The target was an OB domain-containing protein with the sequence: MTDSKNSMKRLPAVEKQISTIDSKSDVRVRILGTVIGNDNNSIMIDDGSGKAEVLFESPIEYIKEGQFIRIITRILPTISGFRCQGECIQVLEDFDIKLYKDSRNIISR

The starting binder was a nanobody with the sequence: QVQLVQSGGGLVQAGGSLRLSCAASVRIGSFNYMGWYRQAPGKQRELVADIFWSGFTIYADSGKGRFTISRDNAKNTVYLQMNRLKPEDTAVYYCHASESGNRDDLAWGQGTQVTVSS

Modelled complex:
Amino acid sequence: MTDSKNSMKRLPAVEKQISTIDSKSDVRVRILGTVIGNDNNSIMIDDGSGKAEVLFESPIEYIKEGQFIRIITRILPTISGFRCQGECIQVLEDFDIKLYKDSRNIISR
Amino acid sequence: QVQLVQSGGGLVQAGGSLRLSCAASVRIGSFNYMGWYRQAPGKQRELVADIFWSGFTIYADSGKGRFTISRDNAKNTVYLQMNRLKPEDTAVYYCHASESGNRDDLAWGQGTQVTVSS
């Protein structure tokens, strides 16, 4: 039995490093990284593997440079790459960036 | 293949100015970001500046306050205006662009020599 309601639900975001995002196959991703800029409705994030600009529907004034954040974003293909359309953003103030990066290096292939 | 063609380098006296240009073979608004690296003799390549597709800019400390990155979408060109040049700014300057955001998957220009004499 095919449930059309289930086919319309948002898929869970897949956790990705920026360097591993594939605009042809990734639809919604979760990125963790450091804020390197916040201008109008765009948040610039650096996760060590790369840099991305994530566009939100409205300015997010409480986000500051240097904060460690989690972003859930849709990936929208373009001719030369992709755009990130932000859906959710959360500040991870208690998160140990150093510990996070060390565990990523152990897991990364 | 994306091509980045640089121009505008050369020899200049300390305190002078130069403007570097980097023209792309595709629309530059499509890139996640573009920017400039430089490499002095015997040194590692280092970031100078990035500009993101929205126009937001980031500068390395070495050129902050003296260098300005900008772009002209109609000409598919990114510029680096370098003012109050110092002998320490002597390097080969490389334009780069990222389609994916991946730090290891950049398109590169051919490089241009900037030489600052005292």
């Amino acid at each position: 039995m095919t449930d059309s309601k289930n086919s319309m639900k948002r898929l869970p975001a897949v956790e990705k490093q920026i360097s591993t995002i594939d605009s042809k196959s990734d639809v919604r991703v979760r990125i963790l990284g450091t804020v390197i800029g916040n201008d109008n409705n765009s948040i610039m994030i650096d996760d060590g593997s790369g840099k991305a600009e994530v566009l939100f529907e409205s300015p997010i004034e409480y986000i500051k440079e240097g904060q460690f954040i989690r972003i859930i974003t849709r990936i929208l293909p373009t001719i030369s790459g992709f755009r990130c359309q932000g859906e959710c953003i959360q500040v991870l103030e208690d998160f140990d960036i150093k510990l996070y990066k060390d565990s990523r290096n152990i897991i990364s292939r | 293949q994306v091509q980045l063609v640089q121009s505008g380098g050369g020899l200049v006296q300390a305190g002078g100015s130069l403007r570097l240009s980097c023209a792309a073979s595709v629309r530059i608004g499509s890139f996640n970001y573009m920017g400039w690296y430089r490499q002095a003799p015997g040194k590692q390549r280092e970031l100078v500046a990035d500009i993101f597709w929205s126009g937001f800019t980031i500068y390395a400390d070495s050129g902050k306050g003296r260098f300005t990155i900008s772009r002209d979408n109609a000409k598919n060109t990114v510029y680096l205006q370098m003012n109050r040049l110092k002998p320490e700014d002597t390097a080969v300057y490389y334009c780069h662009a990222s389609e994916s955001g991946n730090r290891d998957d950049l398109a590169w220009g051919q490089g241009t020599q900037v030489t600052v004499s005292s």

The site comprised target strands carrying Met44, Asp46, Lys51, Glu53, Phe82 and Arg83, with adjoining loops and a helical segment. All three binder CDR loops touched it. Residues are numbered sequentially along each chain, not by an antibody scheme. All structures and outcomes were computed, and none was tested by experiment.

The first replacement was Arg103 to Tyr in CDR3. The arginine formed a salt bridge with target Asp46 and hydrogen bonds to the Gly48 and Ser49 backbone, but lay near the like charge of Lys51. With tyrosine, binding was predicted to go up. Tyr103 hydrogen-bonded to Asp46, kept the Ser49 bond and lay along Gly48 to Lys51. Broader packing, perhaps with less repulsion, probably helped, and the variant became the running best.

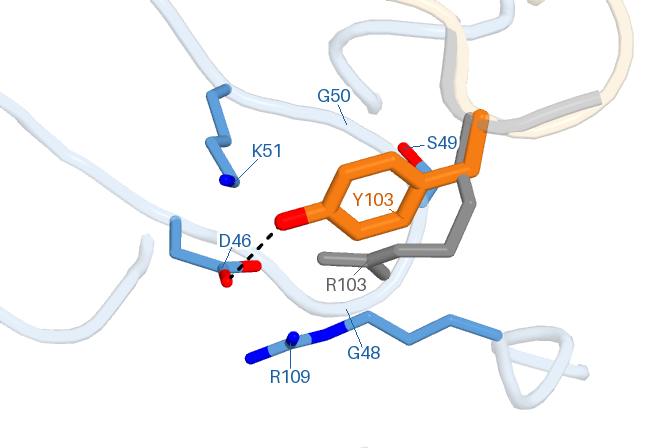
Arg103 to Tyr, with the old side chain gray, the new one orange, and target residues including Asp46 and Gly48 to Lys51 blue. Dashes in these pictures mark polar contacts in a single prediction; the description keeps to bonds found in a majority of the models.

Ser100 in CDR3, which grazed target Ile18 and Phe82, was changed to Asn. In the model, this appeared to enhance binding. Asparagine touched the same residues just as lightly, so the contacts did not explain the gain. It was carried forward.

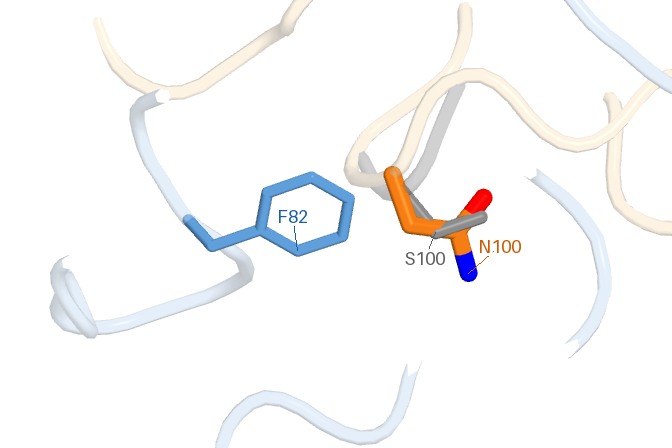
Ser100 to Asn beside target Phe82.

Ser30 to Pro altered a CDR1 residue that now hydrogen-bonded to target Ser80 through both backbone and side chain. The variant's affinity was estimated to be far lower than that of the running best. Proline made no lasting contact, plausibly because it lacks both a hydroxyl and an amide hydrogen. Serine stayed.

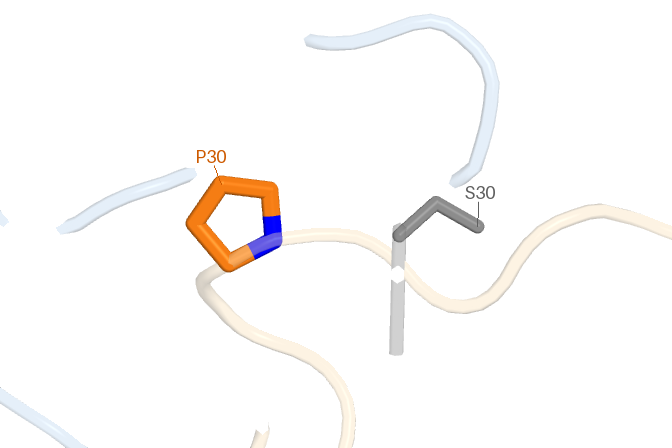
Ser30 to Pro, with the old binder laid onto the new pose and no target residue near enough to draw.

Asn32 to Asp put a charge on a CDR1 residue that only brushed target Lys51, Ala52, Glu53 and Phe82. The computed outcome was a large loss of binding. Aspartate formed a salt bridge with target Arg83, but the binder shifted and its Ser30 lost a bond to Ser80. The rearrangement may have cost more than the bridge supplied, and the variant was dropped.

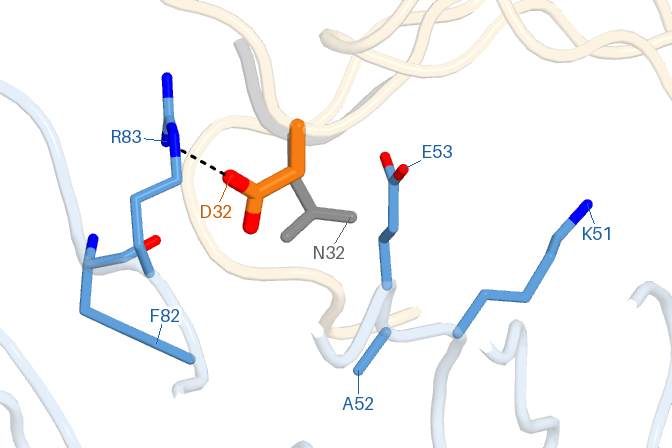
Asn32 to Asp among target Lys51 to Glu53, Phe82 and Arg83.

Ser54 in CDR2, whose backbone and hydroxyl both bonded to target Glu53, was changed to Leu. As a result, predicted affinity was neither appreciably gained nor lost. Leucine kept the backbone bond and rested against target Glu53 and Leu55, apparently trading a hydrogen bond for packing of similar value. Serine was retained.

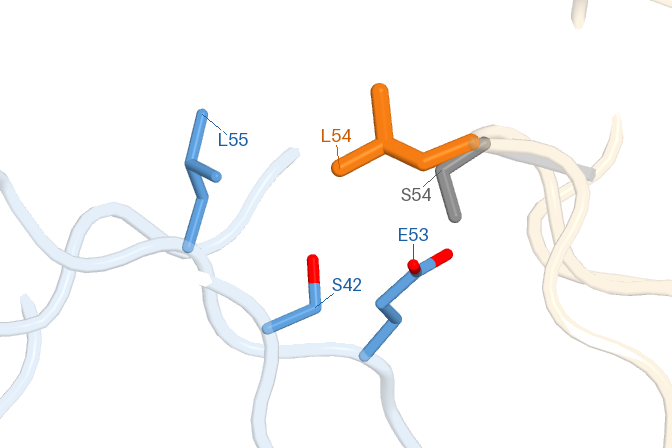
Ser54 to Leu near target Ser42, Glu53 and Leu55.

Gly101 to Ser added a side chain where the CDR3 backbone paired with that of target Lys51. Binding was predicted to go down. Serine kept the pairing, added a bond to Lys51 and touched target Ala52, yet binder Ser30 lost its bonds to Ser80 and binder Trp53 its packing against Glu53. The extra bulk probably unsettled the other loops, and glycine stayed.

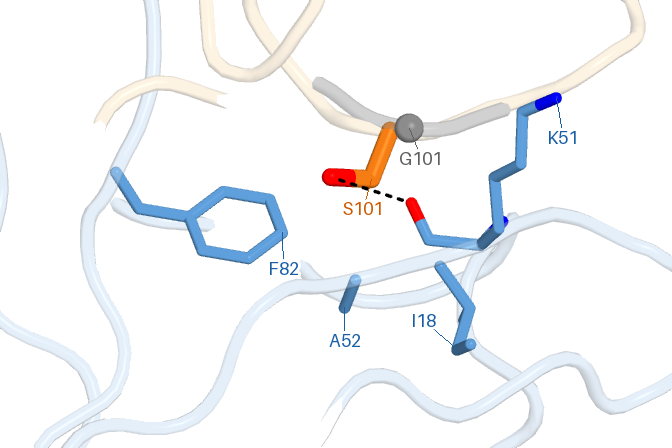
Gly101 to Ser with target Ile18, Lys51, Ala52 and Phe82.

Tyr103 to Arg reversed the first replacement, removing the ring that lay over target Asp46 and Gly48 to Lys51. The modeled reversal appeared to impair binding. Arginine regained its salt bridge, and binder Asn32 bonded to target Arg83, but packing at position 103 shrank to Gly48 alone. This again suggested that the ring's coverage mattered, and tyrosine was kept.

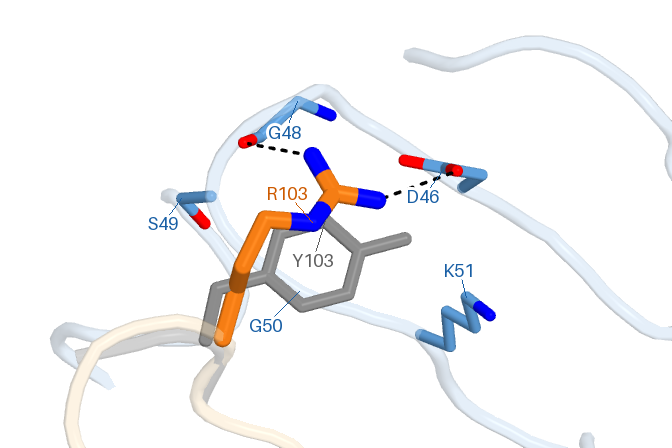
Tyr103 to Arg against target Asp46 and Gly48 to Lys51.

Ile58 in CDR2, which leaned on target Ile36, was changed to Leu. Estimated affinity was close to that of the running best. Leucine made the same contact, so either aliphatic shape seemed to serve, and isoleucine remained.

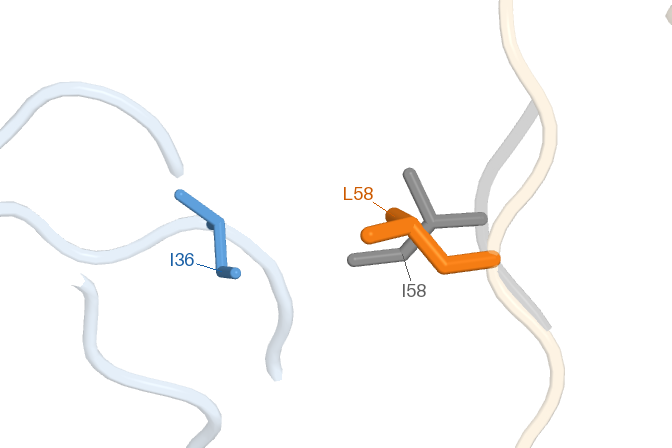
Ile58 to Leu beside target Ile36.

Ser30 to Arg exchanged the small hydrogen-bonding partner of target Ser80 for a long, charged side chain. The predicted outcome was a large loss of binding. The binder could not be placed reliably, leaving no contacts to interpret, and the variant was discarded.

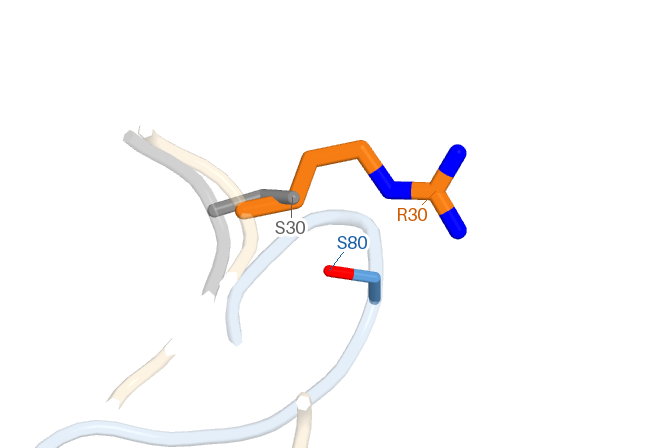
Ser30 to Arg near target Ser80, with the variant laid onto the earlier design's pose.

Phe56 to Pro removed a CDR2 ring that covered target Gly37, Asp39 and Met44. As a result, much of the computed affinity was lost. No dependable binding arrangement emerged, so distortion of the loop by proline was only a conjecture. The running best was unchanged.

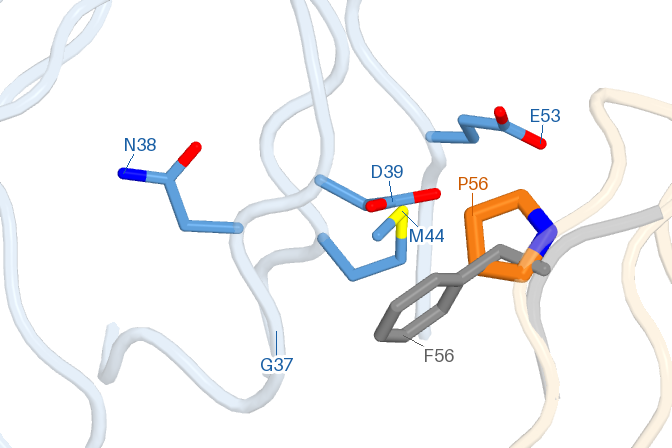
Phe56 to Pro laid onto the earlier design's pose, near target Gly37 to Asp39, Met44 and Glu53.

Trp53 to Ser shortened a CDR2 residue that hydrogen-bonded to target Glu53 and lay against Glu53, Leu55 and Arg83. Binding was predicted to fall. Serine held no consistent contact, and binder Ser30 and Ser54 each lost a bond. The large indole was probably needed to reach across these strands, and it was retained.

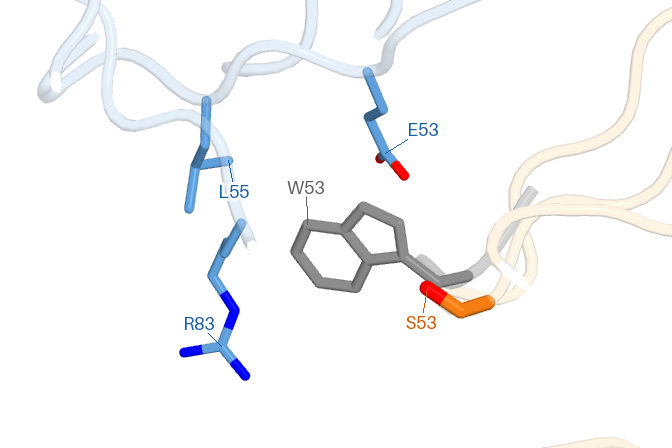
Trp53 to Ser facing target Glu53, Leu55 and Arg83.

Asn32 to Gln lengthened by one methylene the amide that only skimmed target Lys51 to Glu53 and Phe82. In the model, this appeared to enhance binding greatly. Glutamine packed against Ala52 and hydrogen-bonded to the backbones of both Glu53 and Phe82. Binder Phe52 also gained contact with Ala52, although Ser30 lost its backbone bond to Ser80. The added reach probably let the amide bridge two target strands, and this variant became the running best.

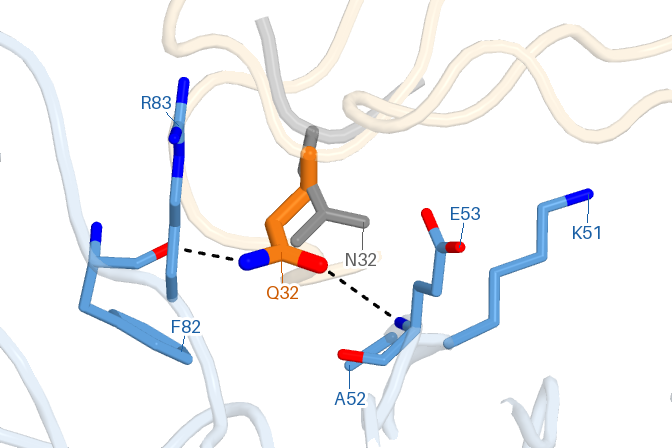
Asn32 to Gln among target Lys51 to Glu53, Phe82 and Arg83.

Gln32 to Lys replaced that amide, bonded to target Glu53 and Phe82, with a charged amine. Affinity was estimated to be far below that of the running best. Lysine engaged only Phe82, and binder Ser30, Phe52 and Trp53 each lost a contact. An amine that donates hydrogen bonds but cannot accept them was likely a poor substitute, and glutamine stayed.

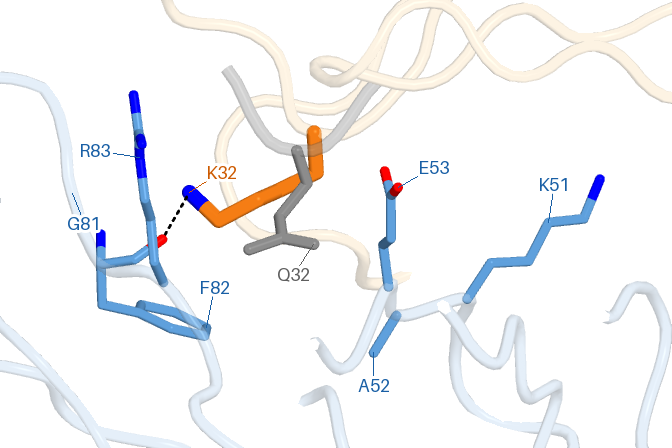
Gln32 to Lys with target Lys51 to Glu53 and Gly81 to Arg83.

Tyr33 in CDR1, which lay against target Lys51, was changed to Gln. The computed outcome was a steep loss of binding. The binder's position was too uncertain to reveal a cause, and the variant was set aside.

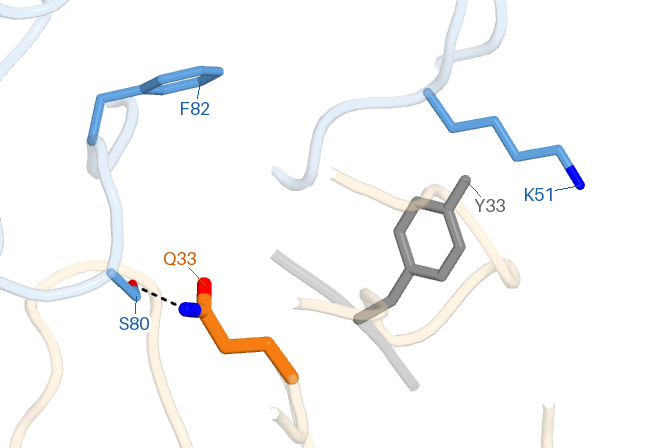
Tyr33 to Gln near target Lys51, Ser80 and Phe82.

Tyr33 to Ser put a much smaller residue at the same contact with target Lys51. As a result, predicted affinity dropped sharply. Serine scarcely reached the lysine, and binder Phe52, Phe56 and Asn100 lost packing against target Ala52, Asn38 and Phe82, respectively. Both variants suggested that the ring supported the lysine's hydrocarbon chain as smaller polar groups could not. Tyrosine was kept.

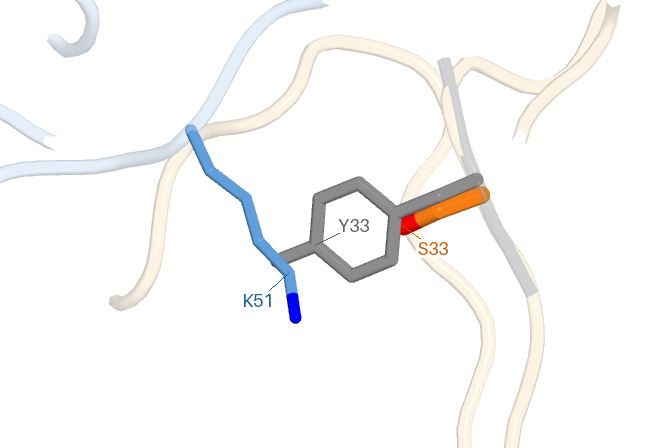
Tyr33 to Ser beside target Lys51.

Gln32 to Tyr placed a ring where glutamine linked the backbones of target Glu53 and Phe82. Binding was predicted to go far down. Tyrosine kept the Ala52 contact and the Glu53 bond but missed Phe82, and binder Ser30, Phe52 and Trp53 again lost contacts. Like lysine, it held only one strand, which suggested that both were needed. Glutamine remained.

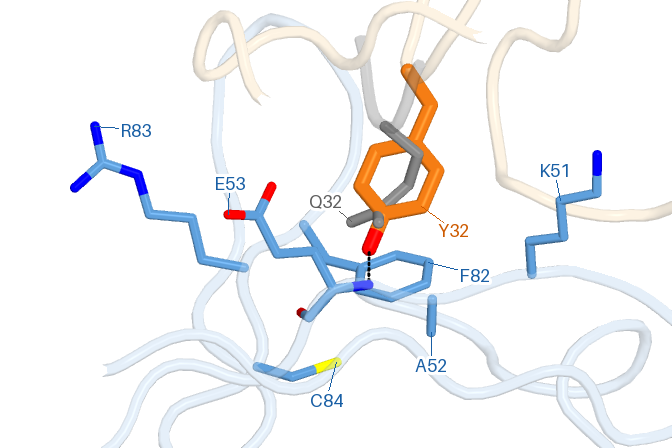
Gln32 to Tyr among target Lys51 to Glu53 and Phe82 to Cys84.

Phe56 to Asn substituted a small amide for the ring then resting on target Gly37, Asn38, Asp39 and Met44. The modeled replacement appeared to enhance binding. Asparagine hydrogen-bonded to the target's Asp39 backbone and to Asn40, Ser42 and Glu53 while still touching Met44, and binder Trp53 gained a bond to the Glu53 backbone. The amide probably suited this largely polar patch better than a ring that merely covered it, and it was carried forward.

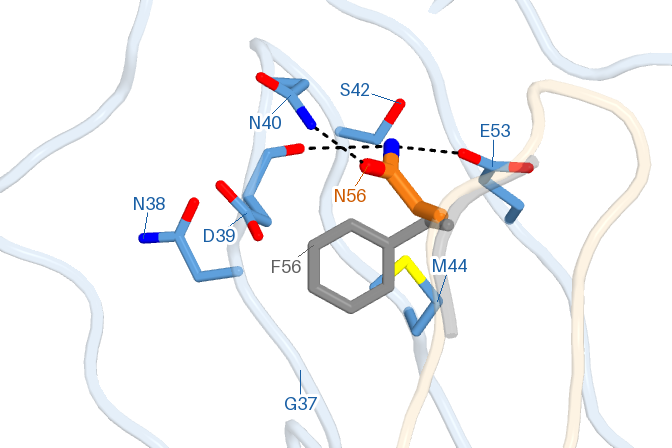
Phe56 to Asn with target Gly37 to Asn40, Ser42, Met44 and Glu53.

The best design overall combined Asn32 to Gln, Phe56 to Asn, Ser100 to Asn and Arg103 to Tyr. It had a confidently modeled interface and was predicted to bind far better than the starting nanobody.

Its sequence was: QVQLVQSGGGLVQAGGSLRLSCAASVRIGSFQYMGWYRQAPGKQRELVADIFWSGNTIYADSGKGRFTISRDNAKNTVYLQMNRLKPEDTAVYYCHASENGNYDDLAWGQGTQVTVSS

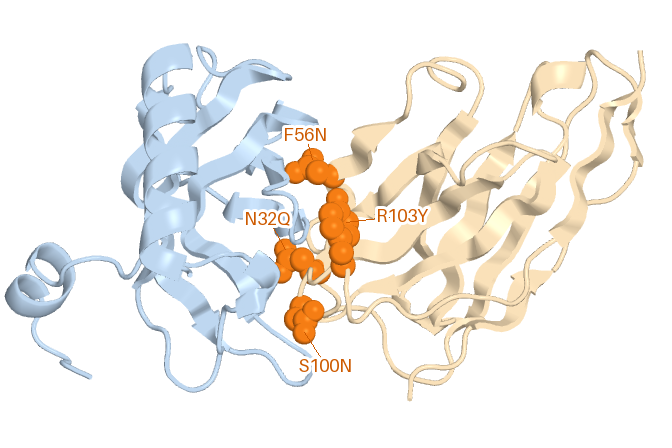
The final complex, with the target pale blue, the binder pale orange and the side chains that differ from the start as orange spheres.

Against this target, the predictions favored amides placed to make several hydrogen bonds: binder Gln32 between the Glu53 and Phe82 backbones, and binder Asn56 in the polar patch around Asn40 and Ser42. They also favored aromatic rings, with binder Tyr33 on Lys51, Trp53 across Glu53, Leu55 and Arg83, and Tyr103 over Asp46 and the adjoining loop. Small residues were preferred at binder Ser30 and Gly101, and Asn100 helped for no evident reason. Binder positions 54 and 58 tolerated leucine, while binder Asp50, salt-bridged to Lys51, and Phe52 lay in the interface but were never varied.

The predictions disfavored proline at binder positions 30 and 56, arginine at 30, charged or aromatic residues at 32, and loss of the rings at 33, 53 and 103. They also argued against trusting a new salt bridge or hydrogen bond on its own, since the contacts given up for it could matter more.